The target is a YCII-related domain-containing protein from Pseudomonadota: MAKFLYVYHGSGKMPTSDSERKAMTDAWTDWFGKLGSAVVERGNPVGMSKTVLPGGKVENNGGSNPTGGYSIIEARDIDEAAEKAKGCPMLAMPNCNVEIAPIINMMG

The starting binder is a three-helix miniprotein of 76 residues: SEAEERAYEKLYEFEQEFEEESKKQLKIRDKEEAEKFMNKAEERFFEIIKPLPKEDQDRAQNIFGMQIMFFELGMQ

The two are predicted to dock like this:
Amino acid sequence: MAKFLYVYHGSGKMPTSDSERKAMTDAWTDWFGKLGSAVVERGNPVGMSKTVLPGGKVENNGGSNPTGGYSIIEARDIDEAAEKAKGCPMLAMPNCNVEIAPIINMMG
Amino acid sequence: SEAEERAYEKLYEFEQEFEEESKKQLKIRDKEEAEKFMNKAEERFFEIIKPLPKEDQDRAQNIFGMQIMFFELGMQ
Repeated sequence: MAKFLYVYHGSGKMPTSDSERKAMTDAWTDWFGKLGSAVVERGNPVGMSKTVLPGGKVENNGGSNPTGGYSIIEARDIDEAAEKAKGCPMLAMPNCNVEIAPIINMMG
Repeated sequence: SEAEERAYEKLYEFEQEFEEESKKQLKIRDKEEAEKFMNKAEERFFEIIKPLPKEDQDRAQNIFGMQIMFFELGMQ
């Protein structure tokens, strides 16, 4: 088993009613439940970001693909990790994606 | 613009306040108080992002939406 960083990216409307918030929370709860013991860390949300570019220019909003949060998931390989990510509720929004990268353990 | 930069400054402050209040609510775990907190937070959030371009408003909404989702998961 290897560990994979799931990075949640995108833009789109937030839930604005109690029923919308509940529906979204239920979808995420169900997805994490299906992942089960593969969930190493549910992770944390992040706030609005800044991007530092060559030459020291600083831009707001994380550029074209802002980060909104992360999780750490176990899988046998990156193809299985990608398959597991297909159920992520964030993918119901057209301008969102889940980036998956293997965590390389250099500590030995 | 100055209005946009001011909005980003307010959003940073809002995110810090939201984090601190979220921690309090996650200790108390009173659903009625959490709903009041969320409703007030949403109202303030939308007022803060009004000066931003539409594209930036959509990005901010997704990011705050993630904060809301993780808060609600923590309340379970």

Binder helix 3 runs through the site, passing the target's G10–M14 segment and R42–M48 loop and reaching a hydrophobic patch around target W28 and M90. Helix 1 lies against target M48 and N60, while helix 2 faces target M14, T16 and R21. All structures here are modelled rather than measured, so every effect on binding is a prediction too. Each trial mutates the parent, meaning the best design so far, and is compared with it; mutations always refer to the binder.

## Trial 1: L11F/M69D/L73E

L11F/M69D/L73E is predicted to weaken binding greatly and is dropped. In the parent, binder L11 rests on target M48, M69 on target W28, and L73 on target T29 and F32. The mutant cannot be placed reliably, so its contacts are unknown. Burying two carboxylates against a largely nonpolar surface is a plausible cost, but no single mutation can be blamed.

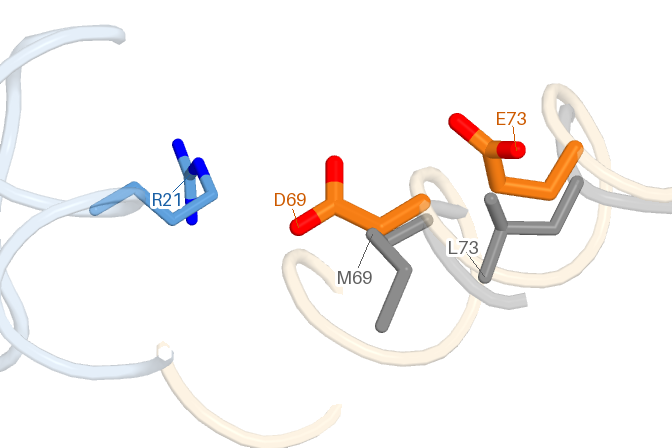
L73E and M69D near target R21, with the old binder laid onto the new pose, old side chains in gray, new ones in orange and target residues in blue. These views use one predicted model apiece and draw its polar contacts as dashes; the discussion ignores those that don't recur across predictions.

## Trial 2: N62Y/Q67F/M69F

N62Y/Q67F/M69F leaves predicted binding about the same, and the parent stays. Binder Y62 reaches target M90 and C96, exchanging a backbone hydrogen bond with target G12 for a bond to the H9 backbone. F67 loses the glutamine's hydrogen bond to target V46, and F69 leaves target W28 for M14, P15, M24 and M90. The extra packing may simply offset the losses.

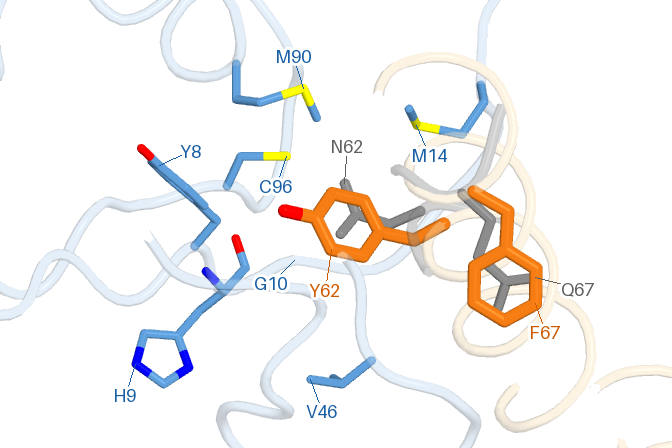
N62Y and Q67F with target H9, G10, V46, M90 and C96.

## Trial 3: Q61F

With Q61F, predicted affinity decreases, so glutamine stays. This helix 3 residue lies along target K13 and M14 and hydrogen-bonds to the M14 backbone. Phenylalanine retains only the packing against M14, suggesting that this loop needs a polar partner for its backbone.

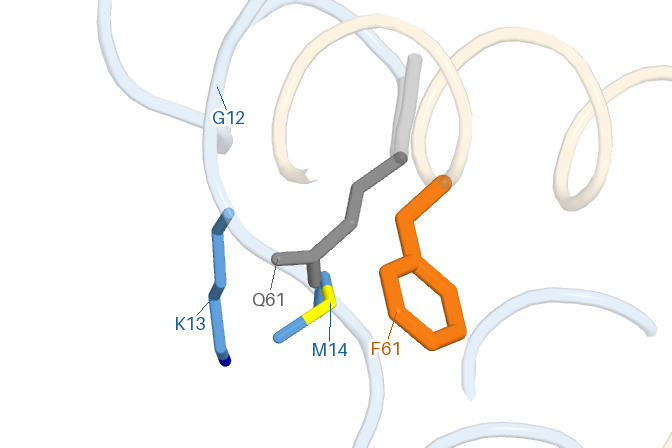
Q61F beside target G12, K13 and M14.

## Trial 4: F70V

F70V is predicted to impair binding severely and is discarded. Binder F70 covers target G43, N44 and P45, whereas the valine mutant has no dependable binding geometry. Glycine and proline offer good surfaces for an aromatic ring, and valine is probably too short to span them.

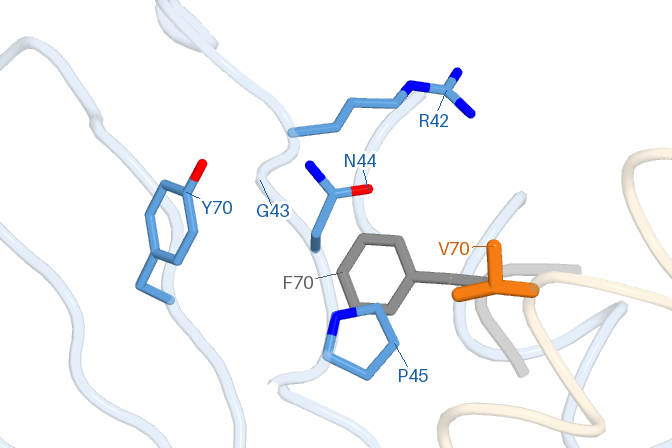
F70V with target R42, G43, N44, P45 and Y70.

## Trial 5: Y8K/D58H

The modelled interaction gets weaker with Y8K/D58H, and neither mutation is kept. On binder helix 1, Y8 leans on target N60, which lysine hardly reaches. H58 touches target K13 but lacks the backbone hydrogen bond that D58 makes with target G12. Either loss could matter.

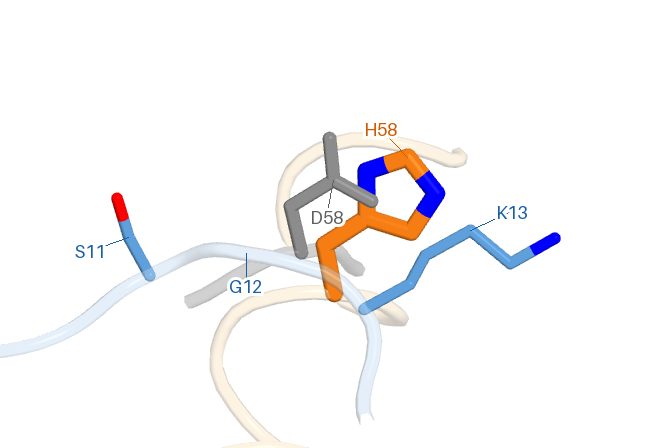
D58H beside target S11, G12 and K13.

## Trial 6: E15W/E42N/N62L

Predicted binding is weaker for E15W/E42N/N62L, so the parent stands. Binder W15 gives up the glutamate's packing and hydrogen bond with target M48. N42 loses the salt bridge to target R21 and most contact with M14 and T16. L62 adds contacts with target M90, M93 and C96, apparently without making up the difference.

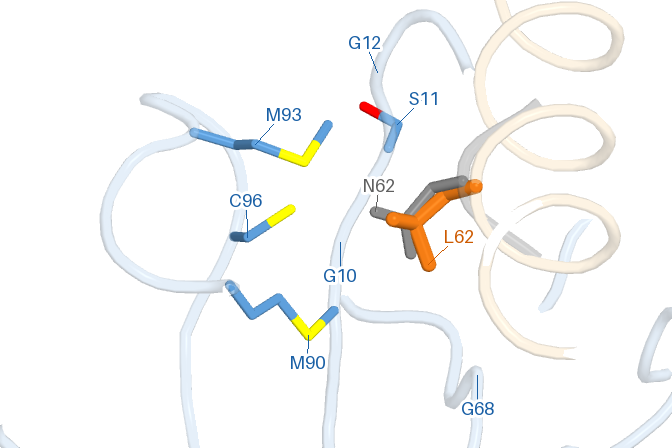
N62L among target G10, S11, G12, M90, M93 and C96.

## Trial 7: M66F/E72V

M66F/E72V is predicted to weaken binding and is set aside. Binder F66 meets the same target residues as methionine (Y8, W28, G68 and M90), and V72 still touches target T25. These contacts do not explain the result, although helices 1 and 2 lose hydrogen bonds to target N60 and R21.

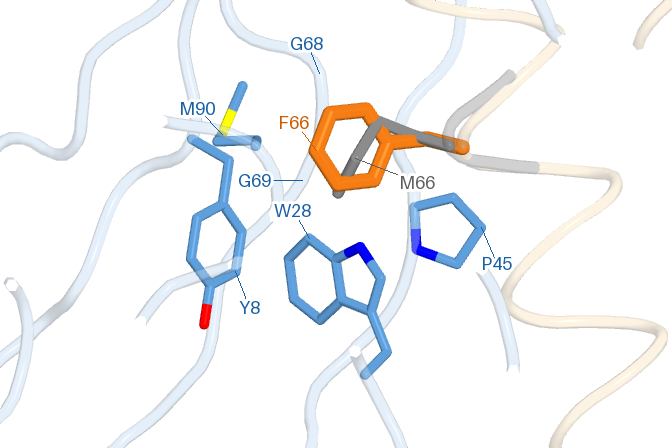
M66F among target Y8, W28, G68 and M90.

## Trial 8: E42K

Predicted affinity decreases sharply with E42K, which is rejected. Binder E42 lies against target M14 and T16 and forms a salt bridge with R21. The mutant yields no trustworthy complex, but repulsion between lysine and that arginine is a reasonable inference.

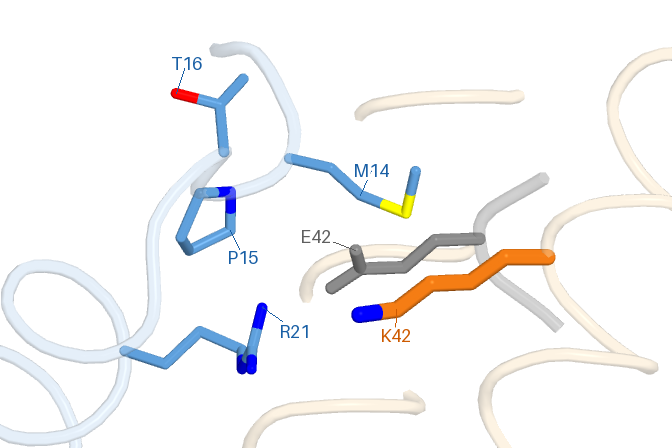
E42K with target M14, P15, T16 and R21.

## Trial 9: R59K

R59K is predicted to strengthen binding, and this design becomes the parent. Early in helix 3, the arginine hydrogen-bonds to the backbone of target G63 and rests on P66. Lysine does both and adds packing and a backbone hydrogen bond at target N61. Its compact ammonium group may fit among the loop's carbonyls better than a broad guanidinium. Nearby, binder N62 gains a hydrogen bond to target G10.

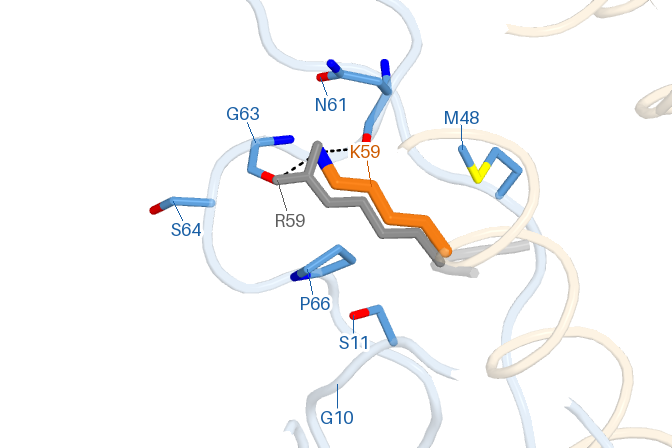
R59K with target N61, G63, S64 and P66.

## Trial 10: N62F/I63T/M69L

N62F/I63T/M69L makes little difference to predicted affinity and is not carried forward. Binder F62 extends to target Y8, M90 and C96 but forfeits the hydrogen bonds with G10 and G12. T63 loses target M48, while L69 keeps target W28 and adds M24. Gains and losses may cancel, so the individual mutations need not be neutral.

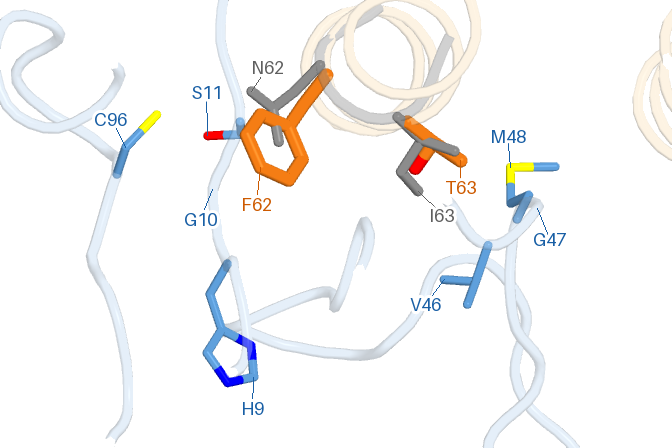
N62F and I63T with target G10, S11, G47, M48 and C96.

## Trial 11: F46I/D58Y

The modelled interaction is essentially unchanged by F46I/D58Y, and the parent remains. Binder F46 covers target M14 and T16, whereas isoleucine only grazes M14. Y58 preserves the backbone hydrogen bond with target G12 and adds packing against K13, which may compensate.

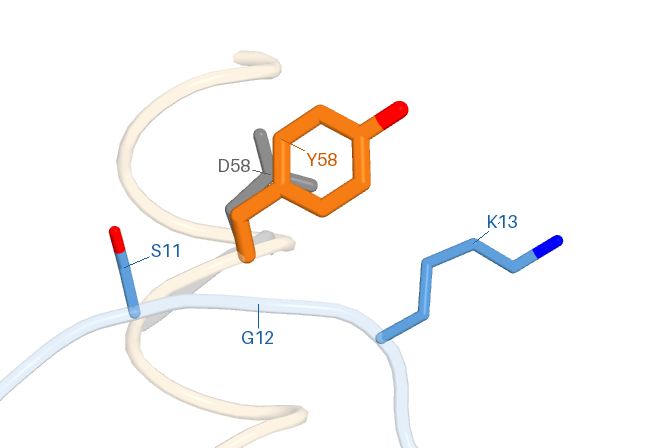
D58Y beside target S11, G12 and K13.

## Trial 12: E35N

E35N has no clear effect on predicted binding and is not adopted. On helix 2, E35 sits near the like charge of target D18, while asparagine makes no lasting target contact. That repulsion seems to cost little, perhaps because water screens it.

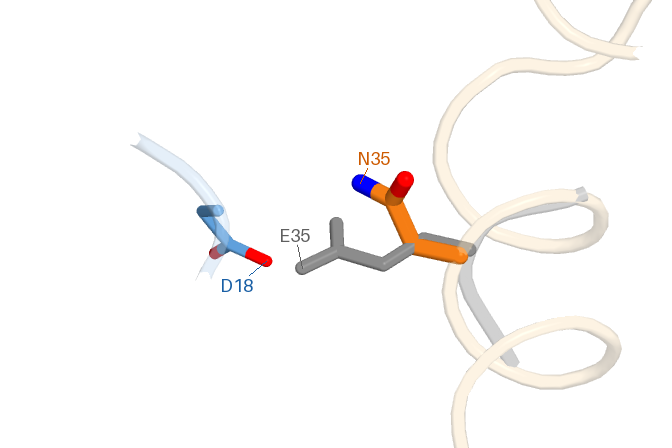
E35N near target D18.

## Trial 13: K59Y/G65L/F70Y

K59Y/G65L/F70Y is predicted to impair binding, so the parent is retained. Binder Y59 still touches target N61 and P66 but loses lysine's hydrogen bonds to that loop. L65 adds packing against target M14 and P15, and binder Y70 hydrogen-bonds to the backbones of target R42 and Y70. Binder N62 also loses its bond with target G12. The broken bonds may outweigh the new contacts, though the mutations cannot be separated.

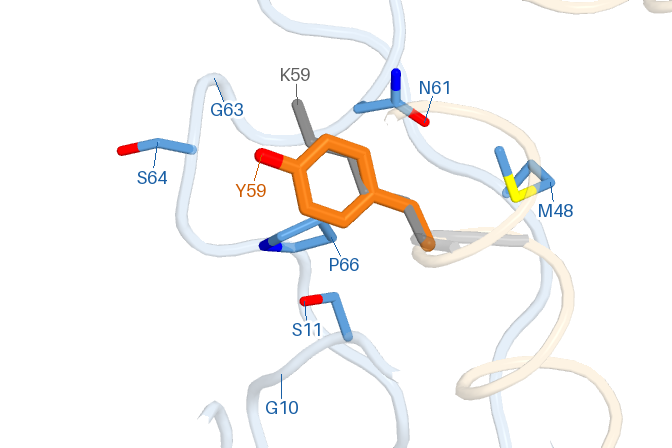
K59Y with target S11, N61, G63 and P66.

## Trial 14: P53S/D58E/I63V

Predicted affinity holds roughly level with P53S/D58E/I63V, leaving the parent in place. Binder loop position 53 has no persistent target contact with either residue. E58 keeps the backbone bond to target G12 and adds packing on G12 and K13, while V63, like isoleucine, meets target G47 and M48. The interface is largely conserved, which fits the outcome.

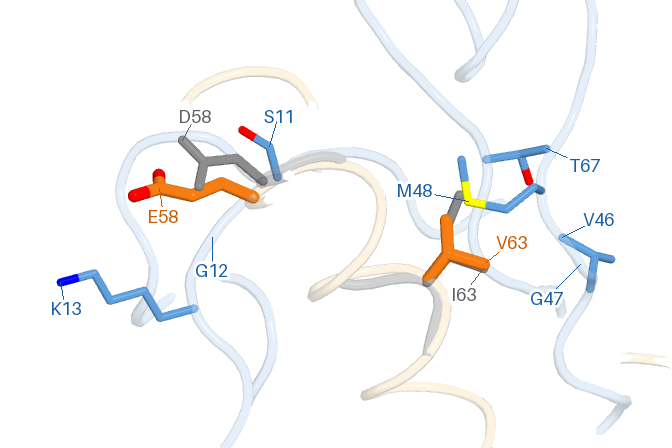
I63V and D58E with target G12, K13, G47 and M48.

## Trial 15: E35N/E42I

With E35N/E42I, predicted binding is stronger, and both mutations enter the parent. Binder I42 replaces the salt bridge to target R21 with packing across M14, T16 and R21, while binder N35 now hydrogen-bonds to that arginine. Since E35N alone changes little in trial 12, the gain appears to come from E42I, possibly with help from N35. An arginine can accept a nonpolar partner along its stem and a polar one at its tip.

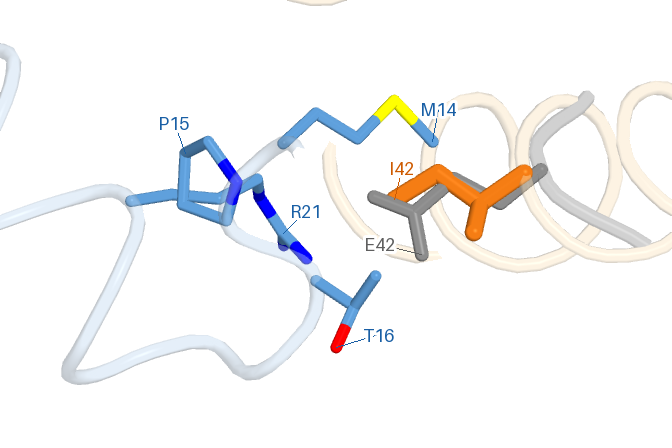
E42I with target M14, P15, T16 and R21.

## Trial 16: M38Q/D58E/M69L

M38Q/D58E/M69L is predicted to improve binding and gives the new parent. Where binder M69 touches only target W28, leucine spans M24, T25 and W28 along one helical face. E58 adds packing on target G12, Q38 largely withdraws from target R21, and binder E72 gains contact with R21 and a hydrogen bond to target T25. Leucine's fit is a plausible contributor, but M69L and D58E each also appear in a neutral combination, so the credit stays with the set.

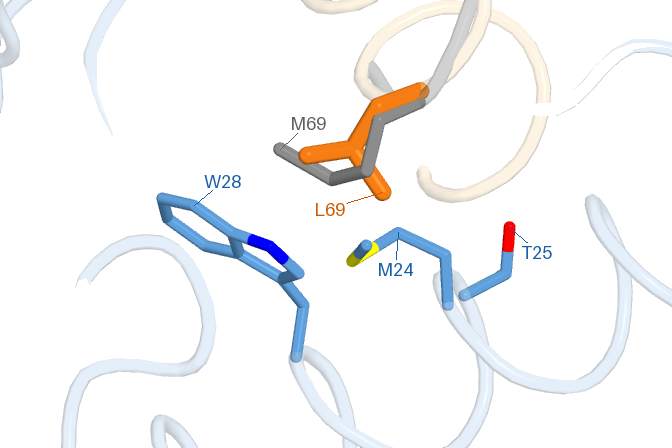
M69L against target M24, T25 and W28.

## Trial 17: F46I/L69F

The modelled interaction gets much weaker with F46I/L69F, and the parent is kept. Binder I46 loses nearly all of the ring's contact with target M14 and T16. F69 retains target M24 and W28 but trades T25 for P15. Both residues are tolerated in other combinations (trials 11 and 2), so the penalty probably depends on context; the contacts alone do not explain its size.

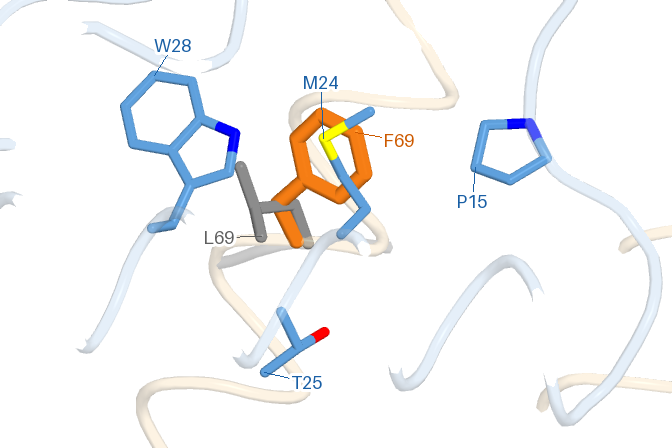
L69F with target P15, M24, T25 and W28.

## The final design and what the target wants

The best design overall is that of trial 16: SEAEERAYEKLYEFEQEFEEESKKQLKIRDKEEANKFQNKAIERFFEIIKPLPKEDQEKAQNIFGMQILFFELGMQ

It carries E35N/M38Q/E42I/D58E/R59K/M69L, and its predicted binding is far stronger than that of the starting binder, with a confidently modelled interface.

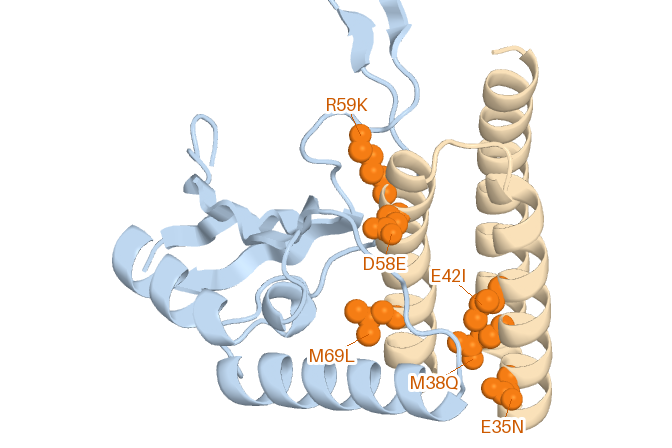
The final complex, with the target in pale blue, the binder in pale orange and side chains that differ from the start as orange spheres.

The predictions favor a binder whose helix 3 combines nonpolar packing with hydrogen bonds to the target's backbone. For packing, they favor an aromatic ring at position 70 over target G43–P45, with methionine at 66 and leucine at 69 around target W28. For hydrogen bonds, they favor lysine at 59 and glutamine at 61, supported by binder N62, Q67 and the backbone of E58. The evidence is most direct at 59, 61 and 70, each tested alone.

On helix 2, the favored arrangement is isoleucine at 42 and asparagine at 35 beside target R21, with binder F46 over target M14 and T16. On helix 1, Y8 and E15 hold the edge at target N60 and M48. The predictions argue against a positive charge at 42, a small side chain at 70 and, less directly, acidic residues at 69 and 73. Trading hydrogen bonds to the target's backbone for aromatic bulk brings no predicted gain in any design that tries it.